Biochemist: The target is a phage tail protein from Salmonella enterica.

Target sequence: MSSLKKALLSATPEAVPCHLLGIDAFIRRMSAMELIQYDEGISAAREKDDARATVMLSAGLILSAMVTDKGVPYAREDLPTEEEIAGKFDHGAIIDAVSKIQRCSYGTLEEAEKN

Starting nanobody: QVQLQESGGGLVQAGGSLRLSCAASGSTYSNYDMGWYRQAPGKEREFVAGIGIFLGGEYADSVKGRFTISRDNAKNTVYLQMNSLKPEDTAVYYCAVKPVSSSSSFRGAPLSSLYWGQGTQVTVSS

Backbone model:
């Protein structure tokens, strides 16, 4: 096994503090493929006028981005479902959370939040 | 109109491993939760594992720690890595998917609301 391959693929993403969905939490930076998958899923949902899919995809992205202060993902059973998120929070809160996660992956989340 | 093609089943000795694959095709609708059920002779079909586009795997208690579900979203393919197999794991394994727009989780979805593969036989000999 290549030591470079192991080093690159085993790196743990850092936890980034973030206020979203009414709480102070920690999020991780999303991989390029995760962001592409989200964008493609949203595009497909919009082409079909499937508003429910857009909400469910957004809730899923948000939940998958949440980590402990050590950058450790939560077990699935410790998270609410996408349906529970969609039922509790309005569209604006969900869109804001997605925007923060996307901007975290580009760099300075604090600068993006002030704009 | 989604079509599911399972592969990877077979005969294996207890303690062995198998990897199941299931490719989804025939649909432009790529937003599915995916997973696996199994059915032993004379028993009802039971949940094994499920996975969302973003969220990690959920497992039946009987397979936790031994089975790992994963997916390749670019290929619309779900995988089930089965390690430390036991004779009790002998069953027909069915790939299943549901649209993410459904109001149910994969595990909680009524069986009639899922799209099903044909099944692949897994036999674990002692």
């Amino acid at each position: 096994m290549s030591s470079l391959k192991k080093a690159l693929l085993s790196a743990t993403p850092e936890a980034v503090p973030c206020h979203l969905l009414g709480i102070d939490a920690f999020i991780r930076r999303m991989s390029a493929m995760e962001l592409i998958q989200y964008d493609e899923g949203i595009s497909a949902a919009r082409e079909k006028d499937d508003a429910r899919a857009t909400v469910m995809l957004s809730a899923g992205l948000i939940l998958s981005a949440m980590v402990t202060d050590k950058g450790v993902p939560y077990a699935r059973e410790d998270l609410p479902t996408e349906e529970e998120i969609a039922g509790k929070f309005d569209h604006g809160a969900i869109i804001d959370a997605v925007s923060k996660i996307q901007r975290c992956s580009y760099g300075t989340l604090e600068e993006a939040e002030k704009n | 109109q989604v079509q599911l093609q399972e592969s990877g089943g077979g005969l294996v000795q207890a303690g062995g491993s198998l990897r199941l694959s299931c490719a989804a095709s025939g649909s432009t609708y790529s937003n599915y939760d995916m997973g696996w059920y199994r059915q032993a002779p004379g028993k009802e079909r039971e949940f094994v594992a499920g996975i969302g586009i973003f969220l990690g795997g959920e497992y039946a208690d009987s397979v936790k720690g031994r089975f790992t579900i994963s997916r390749d979203n670019a290929k619309n393919t779900v995988y089930l890595q089965m390690n430390s197999l036991k004779p009790e794991d002998t069953a027909v394994y069915y790939c299943a998917v549901k649209p993410v727009s459904s109001s149910s989780s994969f595990r909680g979805a009524p069986l009639s609301s899922l799209y099903w593969g044909q099944g692949t036989q897994v036999t674990v000999s002692s």

Structural biologist: Every structure and binding outcome here is a computed prediction, not a measurement.

Biochemist: The binder's Gly57, in CDR2, has no steady target contact. Suppose G57A were introduced. What would happen to binding?

Structural biologist: It would probably weaken greatly. No reliable binding arrangement is predicted, so new contacts are unknown. The loop may need glycine's backbone freedom.

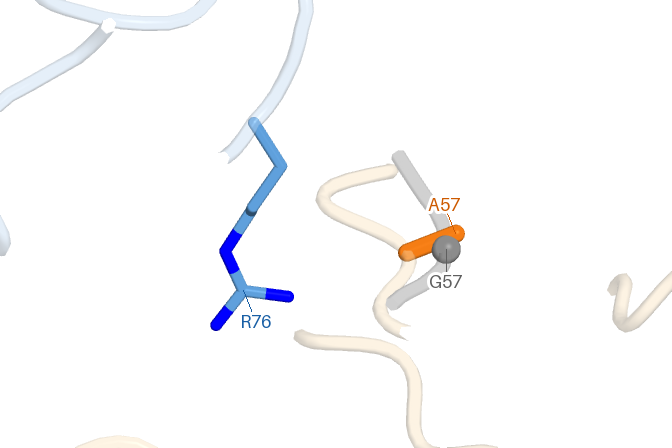
G57A near target Arg76, with the old side chain gray, the new one orange and target residues blue. These views use one predicted model apiece and draw its polar contacts as dashes; only those that persist from model to model count as bonds in the text.

Biochemist: In CDR1, Asn31 touches target Gly41 and Leu57, hydrogen-bonding to the glycine's backbone. In CDR3, Ser101 rests against target Arg52 and Ala53. Is the binder improved by N31Q with S101I?

Structural biologist: It appears not; predicted binding worsens sharply, with no convincing complex. Either larger side chain might disrupt a close fit.

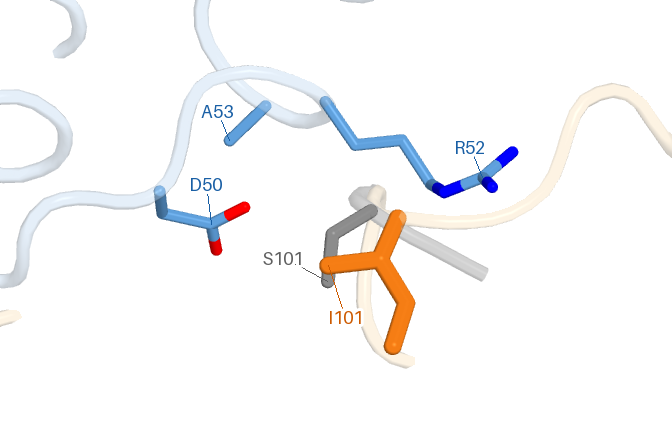
S101I with target Asp50, Arg52 and Ala53.

Biochemist: CDR1's Tyr29 hydrogen-bonds to target Asp50. CDR2's Leu55 lies against target Leu63, Ser64 and Arg76, and the neighboring Gly56 backbone bonds to that arginine. Rate Y29Q, L55F and G56A: helps, hurts, or neutral?

Structural biologist: The set hurts badly in the prediction, leaving the binder's placement uncertain. Crowding in CDR2 is plausible, but no edit is isolated.

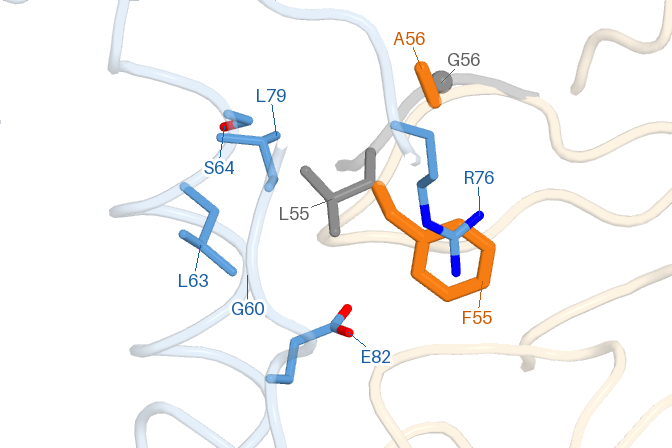
L55F and G56A with target Leu63, Ser64 and Arg76.

Biochemist: Binder Tyr29 has that same bond, CDR2's Gly50 has no steady contact, and CDR3's Ser104 grazes target Glu83. Hypothetically, would Y29F, G50Q and S104N make binding worse or better?

Structural biologist: Far worse, as modelled, with no dependable interface. Glutamine might not fit where glycine sits, though any of the three could contribute.

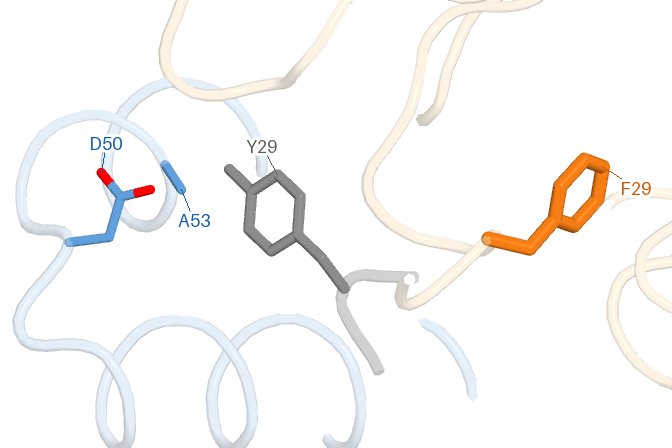
Y29F with target Asp50 and Ala53.

Biochemist: Back at binder Gly57, which lacks a steady partner, suppose G57Q were introduced. What would happen?

Structural biologist: Binding is predicted to weaken severely, and no clear complex emerges. Small alanine and polar glutamine both fare poorly, suggesting a need for glycine that target contacts don't explain.

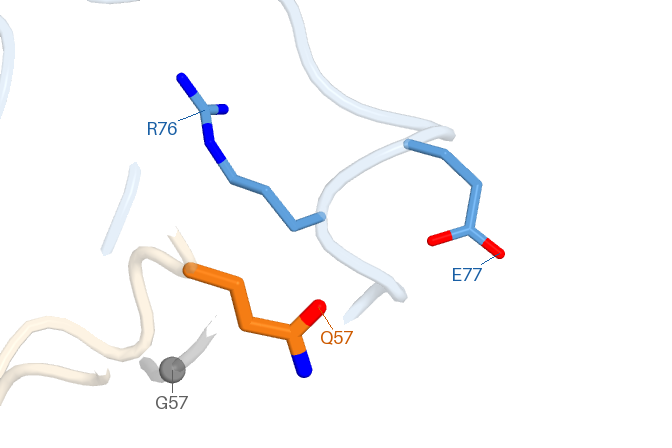
G57Q with target Arg76 and Glu77.

Biochemist: Is the binder improved by Y29G, at the tyrosine that hydrogen-bonds to target Asp50?

Structural biologist: It appears so; predicted binding improves, and this becomes the parent sequence. Gly29 only brushes target Ala44, so contacts don't explain the gain. Removing the ring may let CDR1 settle more comfortably.

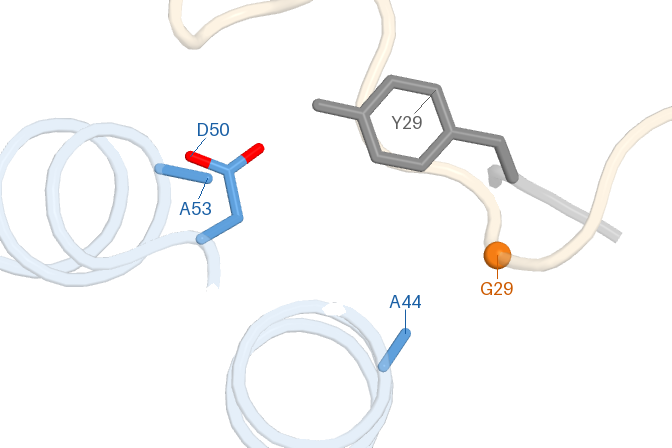
Y29G with target Ala44, Asp50 and Ala53.

Biochemist: CDR1's Thr28 now hydrogen-bonds to target Lys48, while CDR2's Phe54 nestles among target Gln37, Tyr38, Leu57, Gly60 and Leu61. How would you rate T28V with F54Q?

Structural biologist: The pair hurts predicted binding greatly, and the binder finds no settled position. Losing aromatic packing is a plausible cause, but valine also removes a hydroxyl.

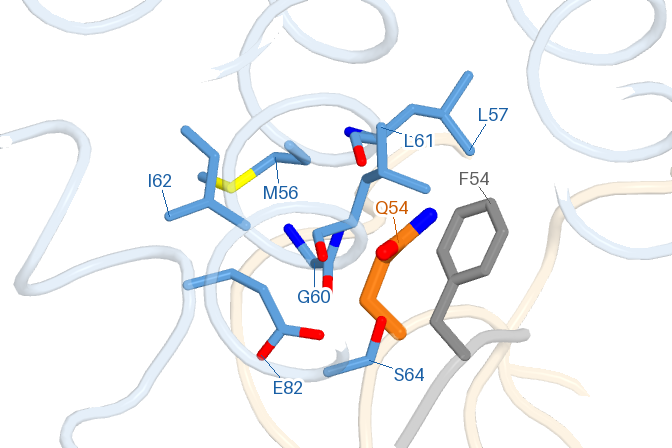
F54Q with target Leu57, Gly60 and Leu61.

Biochemist: In CDR3, Ser104 skims target Glu83 and Pro110 has no lasting contact. Would S104G with P110S make binding worse or better?

Structural biologist: Better, by prediction, and both join the parent sequence. Gly104's backbone hydrogen-bonds to target Glu83, while Ser110 has no steady partner. Added flexibility may let the loop approach, though neither edit can take sole credit.

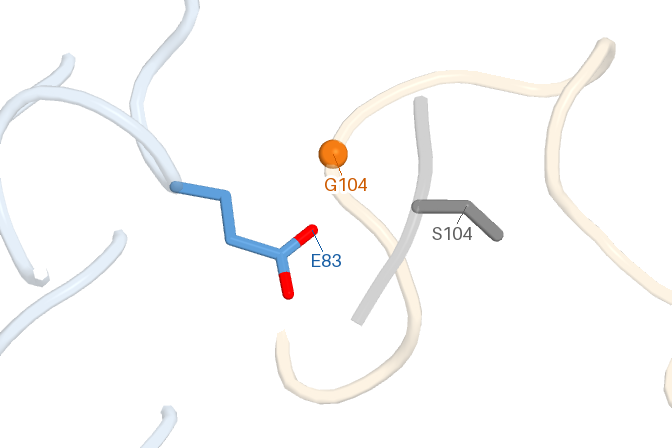
S104G with target Glu83.

Biochemist: Binder Asn31 still bonds to the target's Gly41 backbone and touches its Leu57. Suppose N31I were introduced. What would happen?

Structural biologist: Binding is expected to weaken. Ile31 leans on target Lys48 instead, and binder Leu55 loses a contact with target Glu82. Isoleucine's side chain cannot hydrogen-bond, which probably costs an anchor.

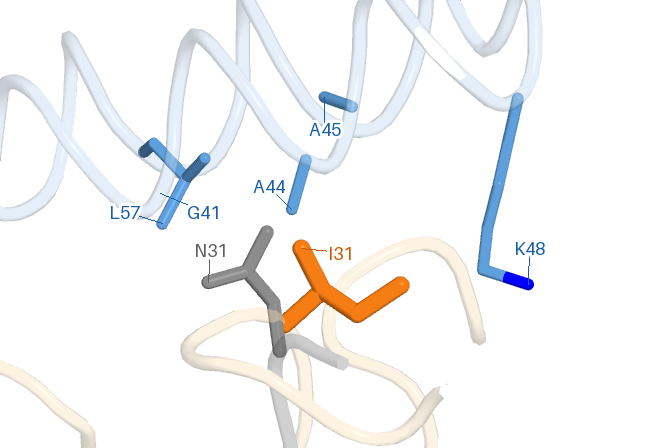
N31I with target Gly41, Lys48 and Leu57.

Biochemist: Is the binder improved by N31D, which turns the amide facing target Gly41 into a carboxylate?

Structural biologist: It appears not; computed binding falls steeply, with no trustworthy arrangement. Aspartate keeps the shape but cannot donate a hydrogen bond to a backbone carbonyl, which may be what matters.

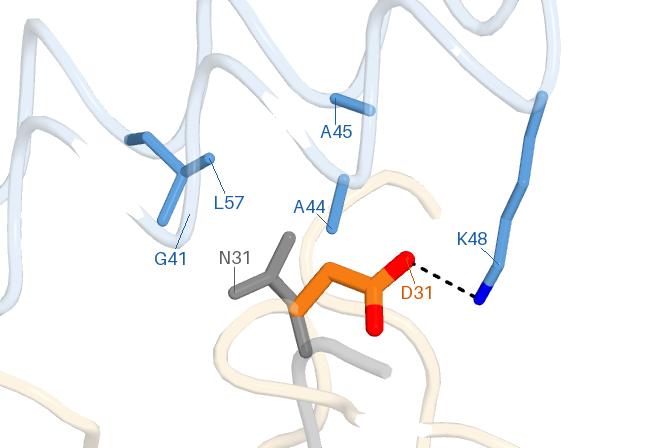
N31D with target Gly41, Lys48 and Leu57.

Biochemist: Rate N31E, at that same contact with target Gly41 and Leu57: helps, hurts, or neutral?

Structural biologist: It hurts greatly in the prediction. Glu31 forms a salt bridge with target Lys48, and binder Ser30 bonds to the target's Gln37 backbone. But binder Phe54, Leu55 and Ser101 lose packing against target Gln37, Glu82 and Arg52, respectively. The charge pair may pull the interface out of alignment.

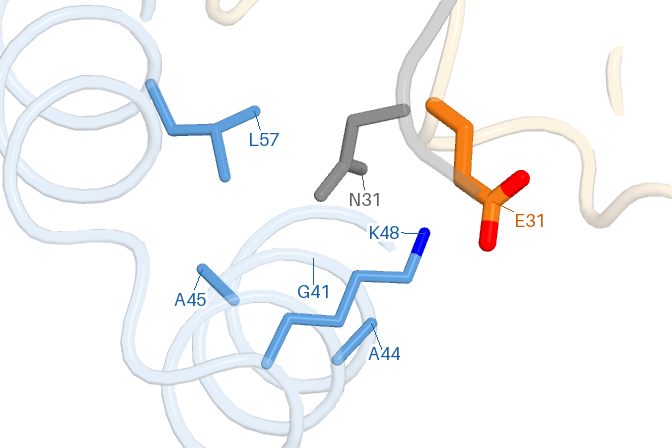
N31E with target Gly41, Lys48 and Leu57.

Biochemist: Binder Phe54 sits against target Gln37, Tyr38, Gly60 and Leu61. Hypothetically, would F54T make binding worse or better?

Structural biologist: Much worse, as modelled, without a credible complex. Threonine is probably too small and polar to cover this helical surface as the ring does.

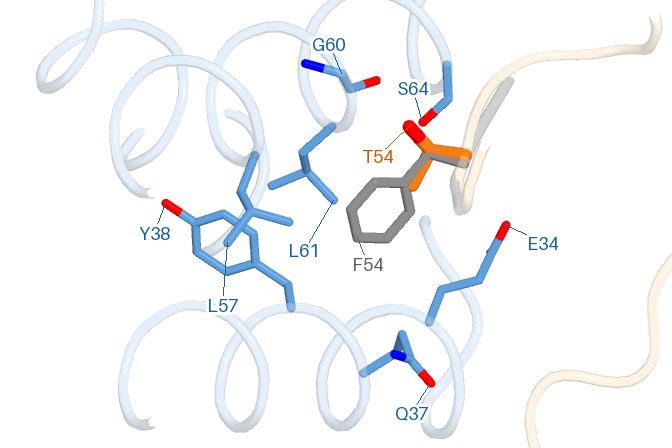
F54T with target Gln37, Tyr38, Gly60 and Leu61.

Biochemist: While Phe54 covers that patch, CDR1's Ser30 brushes target Lys48, and CDR3's Ser103 grazes target Arg52 and Glu83. Suppose S30Y, F54Y and S103P were introduced. What then?

Structural biologist: Predicted binding weakens drastically, and the interface is unresolved. Extra bulk, a buried hydroxyl or a stiffened loop could each be responsible.

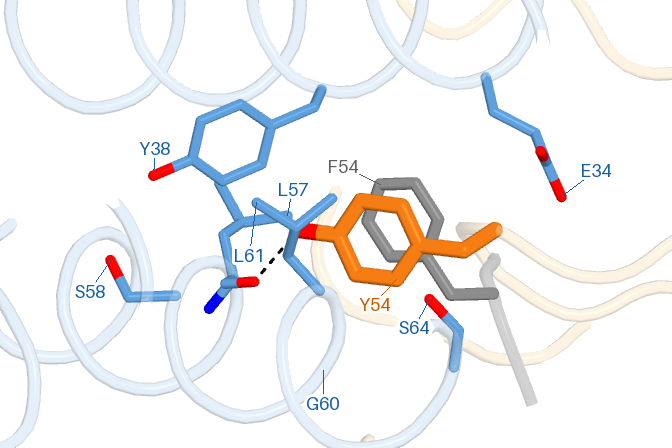
F54Y with target Tyr38, Gly60 and Leu61.

Biochemist: Binder Ser101 now hydrogen-bonds to target Asp50, touches target Arg52 and Ala53, and bonds to that arginine through its own backbone. Is the binder improved by S101L?

Structural biologist: It appears not; modelled binding is far worse, with no reliable placement. Leucine removes the hydroxyl and may crowd this polar spot.

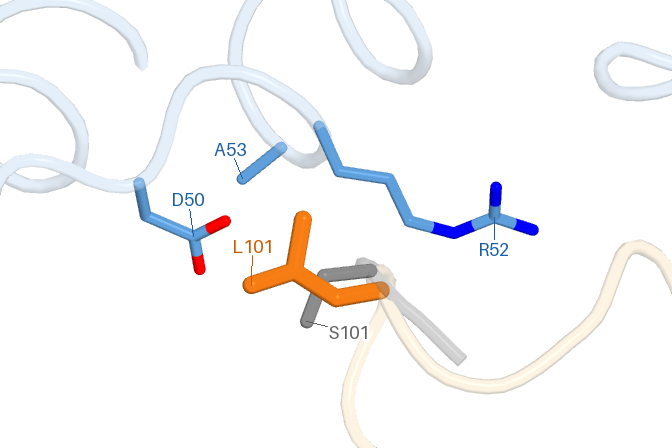
S101L with target Asp50, Arg52 and Ala53.

Biochemist: CDR2's Ile53 rests on target Gln37. CDR3's Ser102 and Ser103 lightly touch target Arg52, with Ser103 also skimming target Glu83. Rate I53L, S102L and S103T.

Structural biologist: Together they hurt predicted binding severely, and no definite arrangement emerges. CDR3 may need small residues here, but the CDR2 edit could matter too.

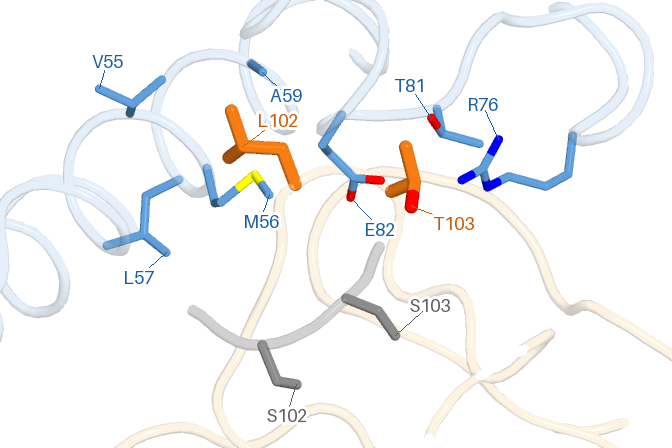
S102L and S103T with target Val55, Met56, Thr81 and Glu82.

Biochemist: Would S101A, at the binder serine bonded to target Asp50 and Arg52, make binding worse or better?

Structural biologist: Far worse, by prediction, again without a convincing complex. Since even small alanine fares poorly, the missing hydroxyl seems a better explanation than bulk alone.

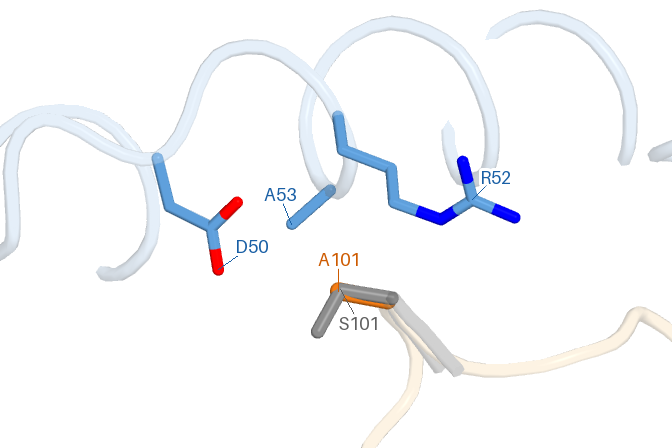
S101A with target Asp50, Arg52 and Ala53.

Biochemist: In CDR3, Val100 contacts target Ala53 and Leu57, while Ser105 and Leu111 have no steady partners. Suppose V100L, S105G and L111R were introduced. What would happen?

Structural biologist: Binding is predicted to improve, and all three enter the parent sequence. Leu100 keeps valine's contacts and reaches target Met56, while Gly105 and Arg111 make no lasting contact. Binder Ser101 loses its backbone bond to target Arg52 and its packing there and on Ala53. Leucine's longer hydrophobic reach may outweigh that, though its effect isn't isolated.

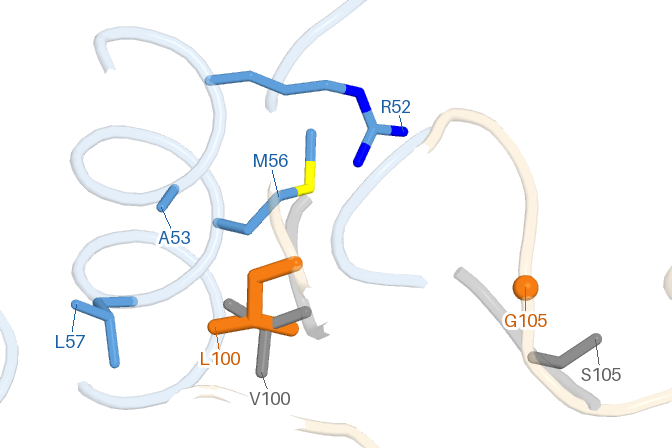
V100L and S105G with target Arg52, Ala53, Met56 and Leu57.

Biochemist: Which design is best overall?

Structural biologist: That one, carrying Y29G, V100L, S104G, S105G, P110S and L111R. It is predicted to bind far better than the start, with moderate confidence in its interface.

Final sequence: QVQLQESGGGLVQAGGSLRLSCAASGSTGSNYDMGWYRQAPGKEREFVAGIGIFLGGEYADSVKGRFTISRDNAKNTVYLQMNSLKPEDTAVYYCAVKPLSSSGGFRGASRSSLYWGQGTQVTVSS

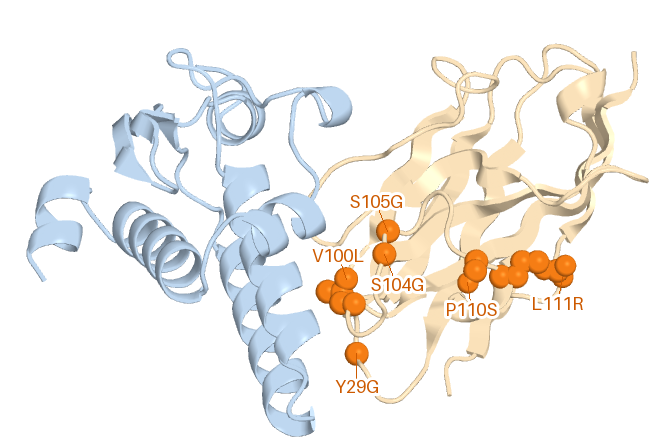
The final complex, with the target pale blue, the binder pale orange and side chains differing from the start as orange spheres.

Biochemist: What does this target want from a binder?

Structural biologist: The predictions favor hydrophobic side chains against its helices: binder Phe54 on target Gln37, Tyr38, Gly60 and Leu61; binder Leu55 on target Leu63, Ser64, Arg76 and Glu82; and binder Leu100 on target Ala53, Met56 and Leu57.

Around these, they favor a short neutral amide, binder Asn31, bonding to the target's Gly41 backbone. Small binder residues supply further hydrogen bonds: Ser27 to target Lys48, and the Ser102 and Gly104 backbones to target Arg52 and Glu83. Framework Asn73 also rests on target Gln37.

In the binder, they favor glycine at 29 and 57, and serine at 101, though its replacements all precede the shift in its contacts. They disfavor acidic or hydrophobic replacements for Asn31, small polar replacements for Phe54, and a salt bridge gained at the expense of existing packing.